Designing a nanobody against an XRE family regulator

A glutamate on one of the target's helices sits at the centre of this binding site, with aspartates and a patch of leucines nearby. The target is an XRE family transcriptional regulator from Paracoccaceae, and the binder is a nanobody, numbered sequentially along its chain. None of these binders has been made or tested, so every structure and outcome is a computed prediction.

Target sequence: MDGDLDDFDRRLGERLKALRTKRGLSLADVAAEIGVSYQQMQKYEAGQNSLSVKRMLRIADLLVVDPHVILKSVFRESCEDGLYRLQPFQRTGERHRILKAYFSLPEDIRLAVWHLVEEVHGQMNRKP

Starting nanobody: QVQLQESGGGLEQAGDSLRLSCAASGLTIRDYSMGWFRQAPGKEREFVAYINRKGNLTYYTNSVKGRFTISRDNAKNTVYLQMNSLKPEDTAVYYCARKPPGGFLSKLSSYDYWGQGTQVTVSS

Structure prediction before any mutation:
Amino acid sequence: MDGDLDDFDRRLGERLKALRTKRGLSLADVAAEIGVSYQQMQKYEAGQNSLSVKRMLRIADLLVVDPHVILKSVFRESCEDGLYRLQPFQRTGERHRILKAYFSLPEDIRLAVWHLVEEVHGQMNRKP
Amino acid sequence: QVQLQESGGGLEQAGDSLRLSCAASGLTIRDYSMGWFRQAPGKEREFVAYINRKGNLTYYTNSVKGRFTISRDNAKNTVYLQMNSLKPEDTAVYYCARKPPGGFLSKLSSYDYWGQGTQVTVSS
Repeated sequence: MDGDLDDFDRRLGERLKALRTKRGLSLADVAAEIGVSYQQMQKYEAGQNSLSVKRMLRIADLLVVDPHVILKSVFRESCEDGLYRLQPFQRTGERHRILKAYFSLPEDIRLAVWHLVEEVHGQMNRKP
Repeated sequence: QVQLQESGGGLEQAGDSLRLSCAASGLTIRDYSMGWFRQAPGKEREFVAYINRKGNLTYYTNSVKGRFTISRDNAKNTVYLQMNSLKPEDTAVYYCARKPPGGFLSKLSSYDYWGQGTQVTVSS
């Protein structure tokens, strides 16, 4: 199995550590400011715990870094690993396969997928 | 009684400097991040500056960057705002506030204790 998603937390943790150390902040400094234990912050940087979006936003705020920049660098490395999960949207018949899979989902899951697509599409069309 | 008290406000001319102080009584600020906010007449209270508990991280709103400096003296339980190159736009009531862990640096709701405020007026 491709371990690309398992590596996401590690890559995010490494990026956050680099940004933290660039600011001259200790693990204790960041942990104290975002309201987590030293050990929990250490695990986030080591990629041993998944970091919630809310906590990632608080860390980005503290480090004065745009969270989109952090995510772009991590996602780009993940996508560059050739993830097989992203490959199914290829080639001939893609529209048919997407629609068939989409409408085979339970309604609550289908609505969640729809909201994600709408959000991403809206961001791609947003004018600065 | 637990309170934050700002002082050092007054009338200044554009281009002058002024130093605000925020002294805490009945509570310690050494283990907390601190912020300065301001409220101009008819406007909402807005973020000005932030300093973490050790003083090794500071952040400023864009309109004051390079002119204002936040600092702290934990031995005196006091936070300062050095305001250089004052502009008429800096006219406001300035508030000192204490930030517990969590929340966001520039959000008013992230701060749990507020001072009474000190008036700064800058004439052209």

That glutamate is the target's Glu33. In the starting model, it forms hydrogen bonds with the binder's Ser33 in CDR1, Tyr50 in CDR2 and the Gly102 backbone in CDR3, plus a salt bridge with Arg53 in CDR2. Elsewhere, the binder's CDR2 reaches the target's Leu25, Asp29, Leu62 and Val64, while its CDR3 lies against the helical stretch from Leu57 to Leu62. Each step makes substitutions in the running best, initially this starting nanobody, and is compared with it.

1. Might the Lys99Arg/Leu105Phe variant be expected to bind the target more poorly? Yes, much poorer binding is expected. In CDR3, Lys99 only grazes the target's Glu33, while Leu105 rests on its Asp61 and Leu62 and hydrogen-bonds to Asp61 through the backbone. The variant cannot be placed reliably on the target. A rigid ring may fit badly where leucine sat, though the arginine could also be responsible.

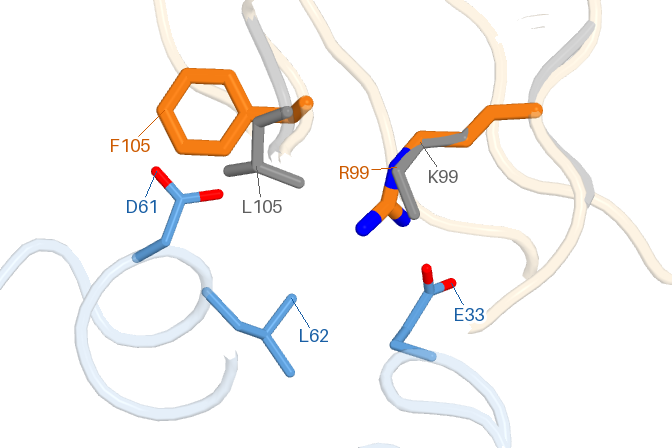
Leu105Phe and Lys99Arg laid onto the earlier pose beside the target's Glu33, Asp61 and Leu62, with old side chains gray, new ones orange and target residues blue. Here and below, any dashes link polar atoms that lie close in one sampled model; the description keeps to bonds found in a majority of the models.

2. Imagine a binder that differs from the running best only by Arg53Lys/Lys99Arg. How would its affinity compare? Lower affinity is predicted. Arg53 lies against the target's Ala32 and pairs with Glu33. Lysine keeps the charge but lacks arginine's flat, branched hydrogen-bonding tip, which may matter here. The variant's position is uncertain, and neither substitution can be singled out.

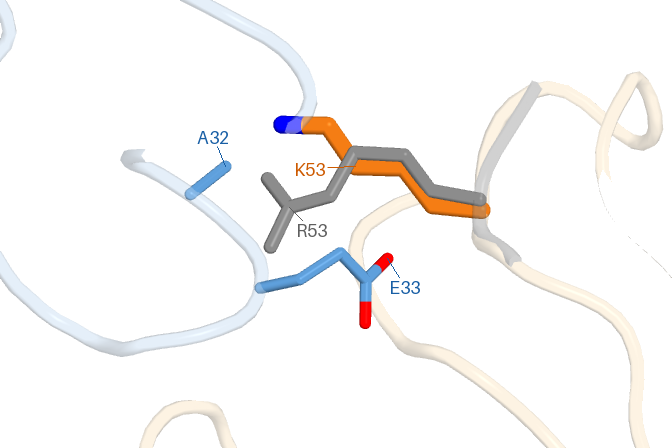
Arg53Lys beside the target's Ala32 and Glu33.

3. Does Arg53Val/Gly102Tyr leave binding unchanged? No, predicted binding falls sharply. Both original residues engage the target's Glu33, Arg53 by charge and Gly102 backbone to backbone. No dependable complex emerges, but valine cannot form a salt bridge, and tyrosine may crowd the close approach that glycine allows.

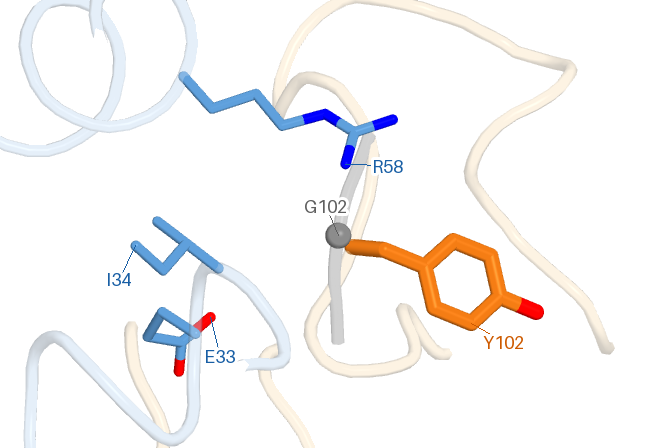
Gly102Tyr laid onto the earlier pose near the target's Glu33, Ile34 and Arg58.

4. Might Gly102Asn/Gly103Thr be expected to weaken binding? Yes, weaker binding is expected. These glycines carry CDR3 past the target, with Gly102 bonded to the Glu33 backbone and Gly103 skimming Arg58. Adding side chains may restrict the turn the loop needs, although the variant is too uncertainly placed to show this.

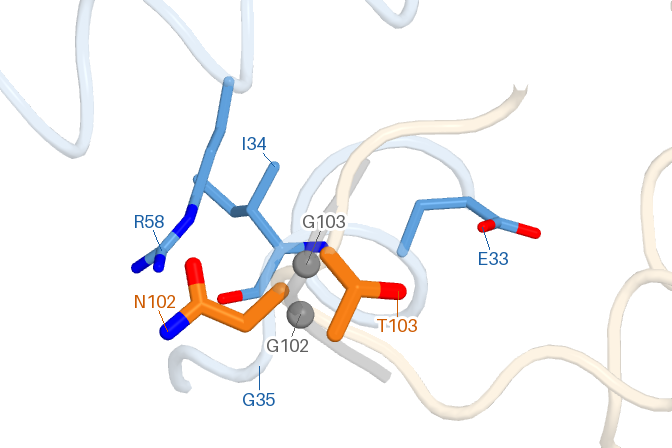
Gly102Asn and Gly103Thr near the target's Glu33, Ile34, Gly35 and Arg58.

5. Suppose the running best gains Tyr59Phe/Pro101Arg. How would its affinity compare? It is predicted to be far lower. Tyr59 in CDR2 rests on the target's Val64, and Pro101 in CDR3 lightly brushes Ala32, Glu33 and Gly35. The new contacts cannot be established. Phenylalanine retains the ring, so the likelier problem is replacing a compact, loop-stiffening proline with a long arginine.

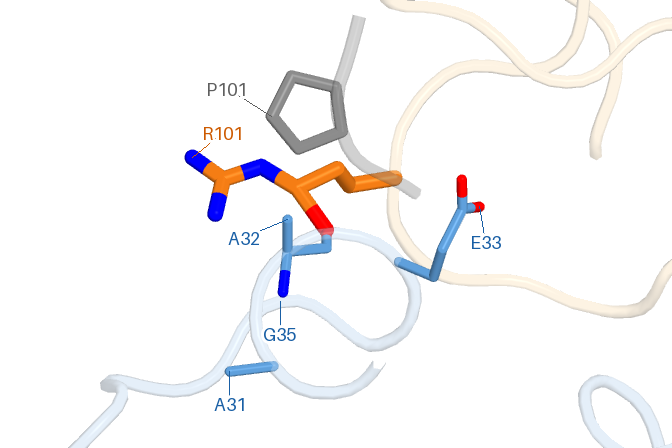
Pro101Arg near the target's Ala31, Ala32, Glu33 and Gly35.

6. Does Asn56Tyr/Lys99Arg leave binding unchanged? No, modelled binding goes down. Asn56 in CDR2 makes only glancing contact with the target's Gly24, Leu25 and Asp29, and the variant finds no settled position. Tyrosine may be too bulky there. However, Lys99Arg also appears in steps 1 and 2, so it could contribute to each decline.

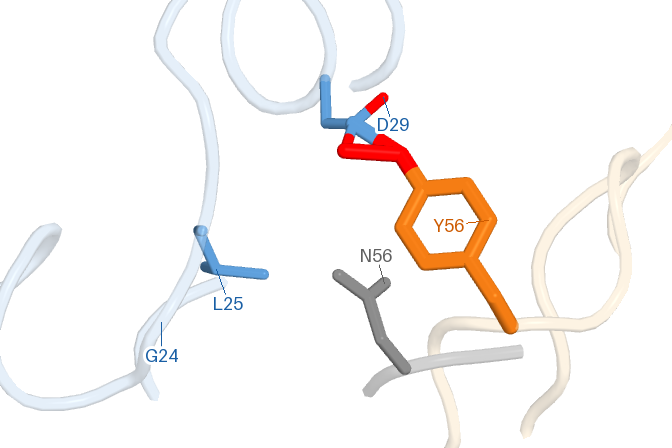
Asn56Tyr beside the target's Gly24, Leu25 and Asp29.

7. Might the Pro101Asp/Gly102Pro variant be expected to bind more poorly? Yes, it is expected to bind far more poorly. Its placement is unreliable, but chemistry suggests two explanations. Aspartate brings negative charge near the target's Glu33, and proline at 102 removes the backbone NH and flexibility that may support glycine's hydrogen bond to that residue.

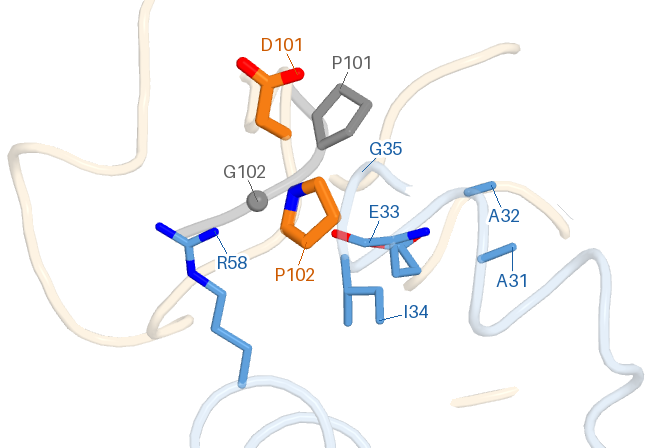
Gly102Pro and Pro101Asp laid onto the earlier pose near the target's Ala31 through Gly35 and Arg58.

8. Imagine changing the running best only by Tyr50Trp/Leu57Trp/Phe104Met. How would its affinity compare? Higher affinity is predicted, and this becomes the running best. Trp50 trades tyrosine's hydrogen bond for close contact with the target's Glu33 and Leu62. The binder's Leu57 touched Leu25 and Leu62, whereas Trp57 spreads across Arg23, Leu25 and Leu63 and hydrogen-bonds to the Leu62 backbone. In CDR3, Met104 keeps the target's Arg58 and Asp61 but loses its Leu57, and Leu105 slips off Leu62. The broad tryptophan rings plausibly outweigh these losses by covering more nonpolar surface.

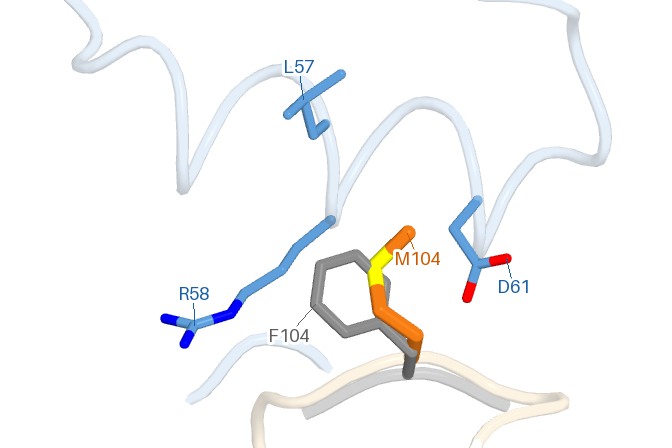
Phe104Met beside the target's Leu57, Arg58 and Asp61.

9. Does Lys54Arg/Met104Phe leave binding unchanged? No, predicted binding goes up, and both substitutions are carried forward. In CDR2, Arg54 keeps lysine's salt bridge to the target's Asp29, though it lies less closely against that residue. Phe104 regains the target's Leu57 alongside Arg58 and Asp61. Its ring may cover this helix face better than methionine, but the arginine could share the credit.

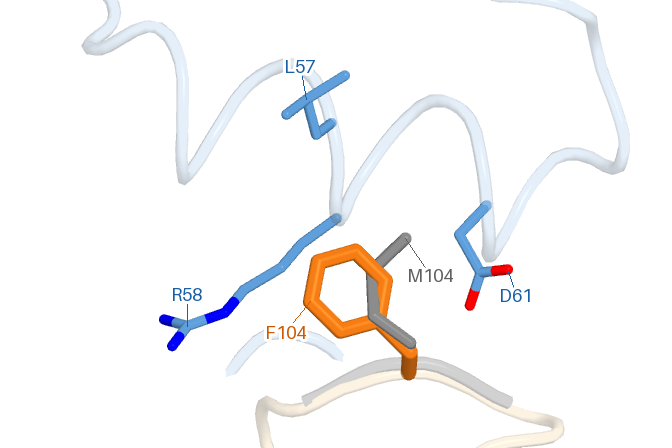
Met104Phe beside the target's Leu57, Arg58 and Asp61.

10. Might Phe104Met/Lys107Glu be expected to weaken binding? Yes, poorer binding is expected. Met104 holds only the target's Asp61, giving up phenylalanine's contacts with Leu57 and Arg58. Position 107 in CDR3 has no lasting contact with either side chain, so the lost coverage at 104 is the likelier cause.

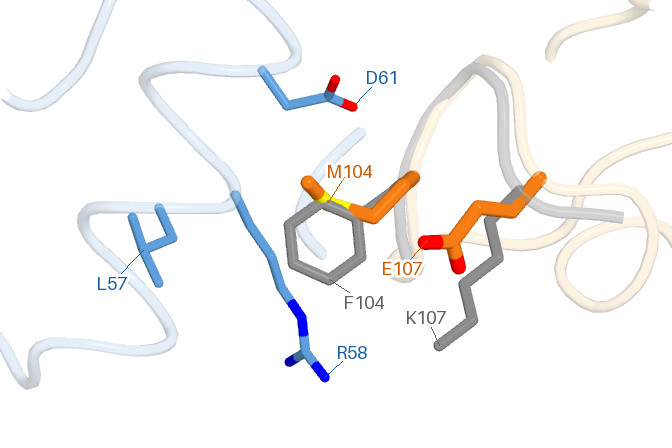
Phe104Met and Lys107Glu, shown with the target's Leu57, Arg58 and Asp61.

11. Picture the running best with Tyr59Pro/Lys107Glu. How would its affinity compare? It is predicted to be higher, and this variant takes over as the running best. Pro59 rests on the target's Val64 as tyrosine did, and Glu107 still makes no persistent contact. The contacts do not explain the gain, which might come from backbone shape or overall charge.

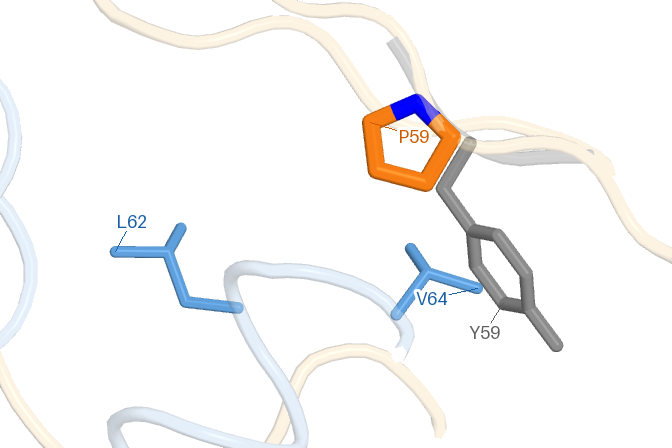
Tyr59Pro near the target's Leu62 and Val64.

12. Does Asn56Gln/Pro59Glu/Pro101Val leave binding unchanged? No, computed binding drops steeply. In the running best, Asn56 now hydrogen-bonds to the target's Asp29, a bond that the longer glutamine might misalign. Glutamate puts a charge against the target's nonpolar Val64, and valine may loosen CDR3. Without a trustworthy complex, these remain possibilities.

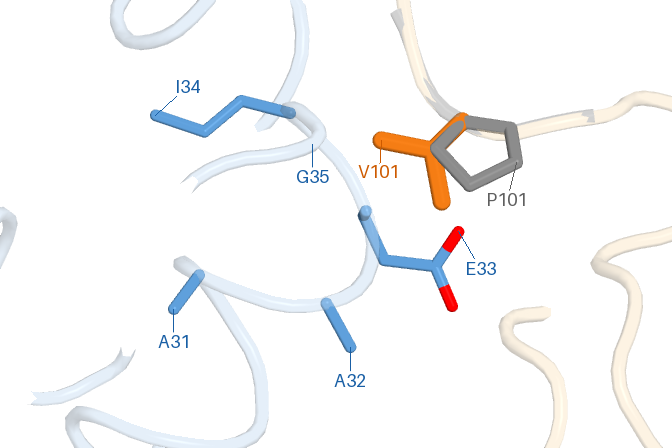
Pro101Val laid onto the earlier pose near the target's Ala31 through Gly35.

13. Might the Arg53Tyr/Pro101Ile/Gly103Asp variant be expected to bind more poorly? Yes, a large loss is expected. Arg53 now supplements its salt bridge with hydrogen bonds to the target's Ala32 backbone and, through its own backbone, to Glu33. Tyrosine cannot supply the charge, and replacing Pro101 and Gly103 may reshape CDR3. The variant has no clear placement, so nothing shows Asp103 pairing with the target's nearby Arg58.

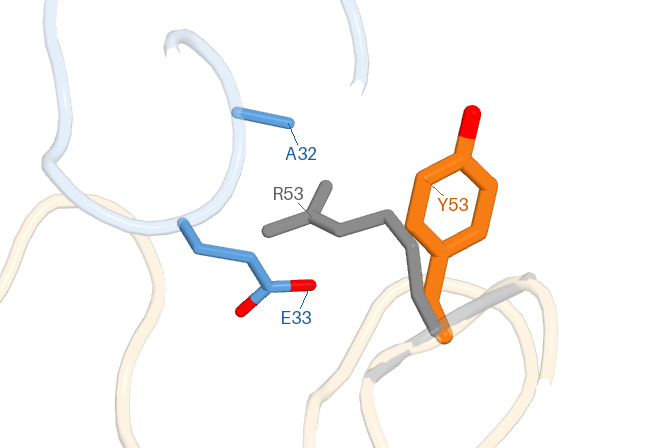
Arg53Tyr laid onto the earlier pose beside the target's Ala32 and Glu33.

14. Imagine a version that differs only by Pro101Gly/Leu105Thr. How would its affinity compare? Much lower affinity is predicted. In the running best, Leu105 again touches both Asp61 and Leu62 of the target. The variant's binding position is unresolved, but the short, polar threonine may cover that patch poorly, while glycine frees a backbone that proline restrained.

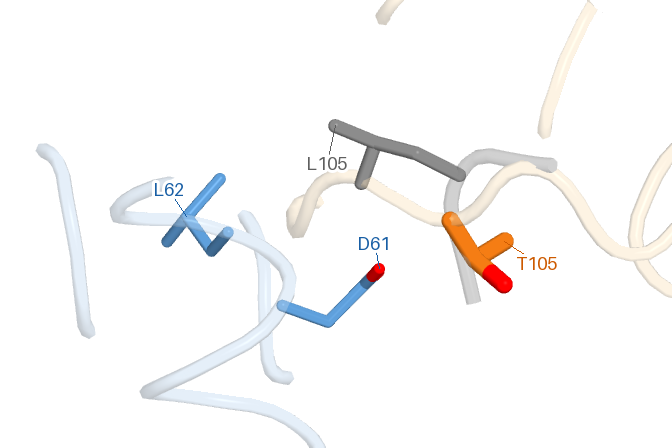
Leu105Thr laid onto the earlier pose beside the target's Asp61 and Leu62.

15. Does Ser33Arg/Arg53Ser/Asn56Val leave binding unchanged? No, predicted binding falls a long way. The binder's Arg33 replaces serine's hydrogen bond with a salt bridge to the target's Glu33, and Trp57 gains contact with Val64. However, Ser53 loses its hold on the target, Asn52 comes away from Glu33, and Val56 merely skims Arg23, Gly24 and Leu25 without bonding to Asp29. A relocated salt bridge apparently cannot make up for the lost network.

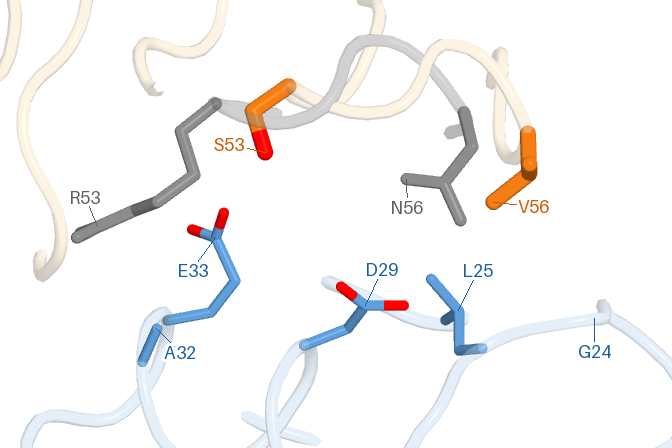
Asn56Val and Arg53Ser near the target's Gly24, Leu25, Asp29, Ala32 and Glu33.

16. Might Trp50Tyr/Phe104Glu be expected to weaken binding? Yes, far weaker binding is expected, and the complex cannot be modelled with confidence. Tyrosine may give up Trp50's reach to the target's Leu62, although the starting design accommodates it. Glutamate at 104 seems more disruptive, since it removes the ring from the target's Leu57 and Arg58 and puts negative charge beside Asp61.

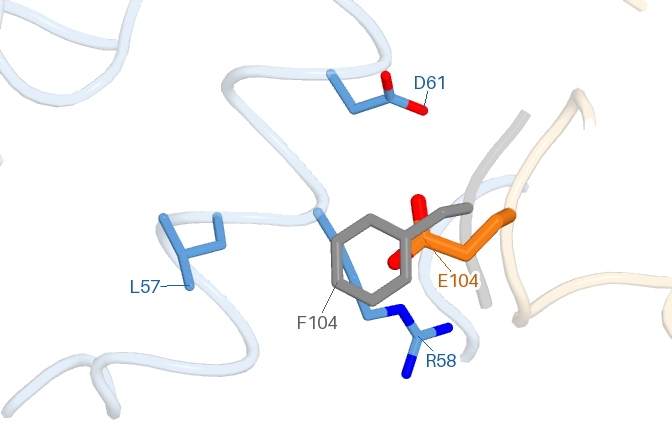
Phe104Glu beside the target's Leu57, Arg58 and Asp61.

17. Suppose the running best gains Ser33Asn/Arg53Tyr/Trp57Arg. How would its affinity compare? It is predicted to be far lower. Ser33 and Arg53 both hold the target's Glu33, and their replacements may disturb that arrangement. Arginine at 57 brings positive charge to where tryptophan covered the target's Arg23, Leu25 and Leu63. No convincing complex is found to separate these effects.

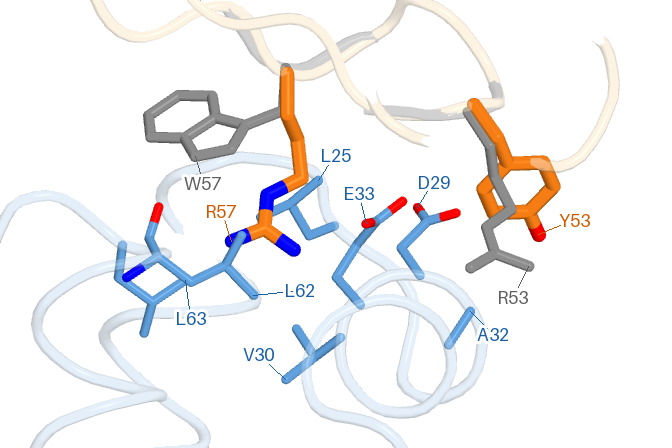
Trp57Arg and Arg53Tyr laid onto the earlier pose near the target's Leu25, Asp29, Val30, Ala32, Glu33, Leu62 and Leu63.

The best design overall comes from step 11 and differs from the start by Tyr50Trp/Lys54Arg/Leu57Trp/Tyr59Pro/Lys107Glu. It is predicted to bind far better than the starting nanobody, and its interface is modelled with confidence.

Final nanobody: QVQLQESGGGLEQAGDSLRLSCAASGLTIRDYSMGWFRQAPGKEREFVAWINRRGNWTPYTNSVKGRFTISRDNAKNTVYLQMNSLKPEDTAVYYCARKPPGGFLSELSSYDYWGQGTQVTVSS

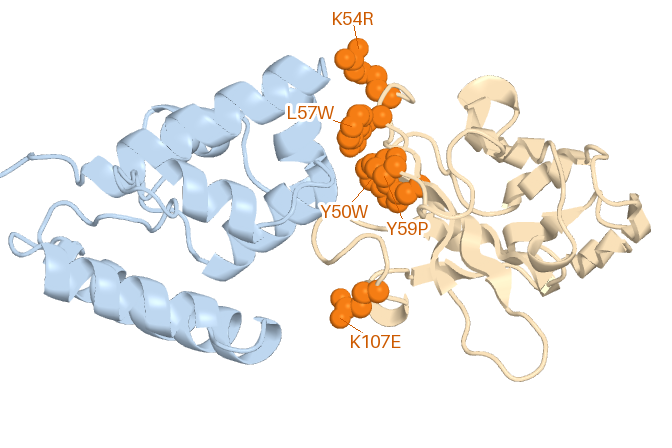
The final complex, with the target pale blue, the binder pale orange and side chains that differ from the start as orange spheres.

What does this target want from a binder? The predictions favor surrounding its Glu33 with the binder's small, polar Ser33, Asn52, positively charged Arg53 and the Gly102 backbone. The target's Asp29 suits a positive side chain at binder position 54 and a short hydrogen-bonding one at 56. Around this polar core, they favor broad tryptophans at 50 and 57 over the target's leucines, an aromatic ring at 104 against Leu57, Arg58 and Asp61, and leucine at 105 against Leu62. Proline at 59 is enough to meet the target's Val64.

The predictions argue against replacing Arg53, disturbing the Pro101, Gly102 and Gly103 turn, enlarging Lys99, or putting charged or polar side chains on the nonpolar contacts. Because every substitution is tried alongside others, these preferences are inferred from combinations, and no single change is shown to be decisive.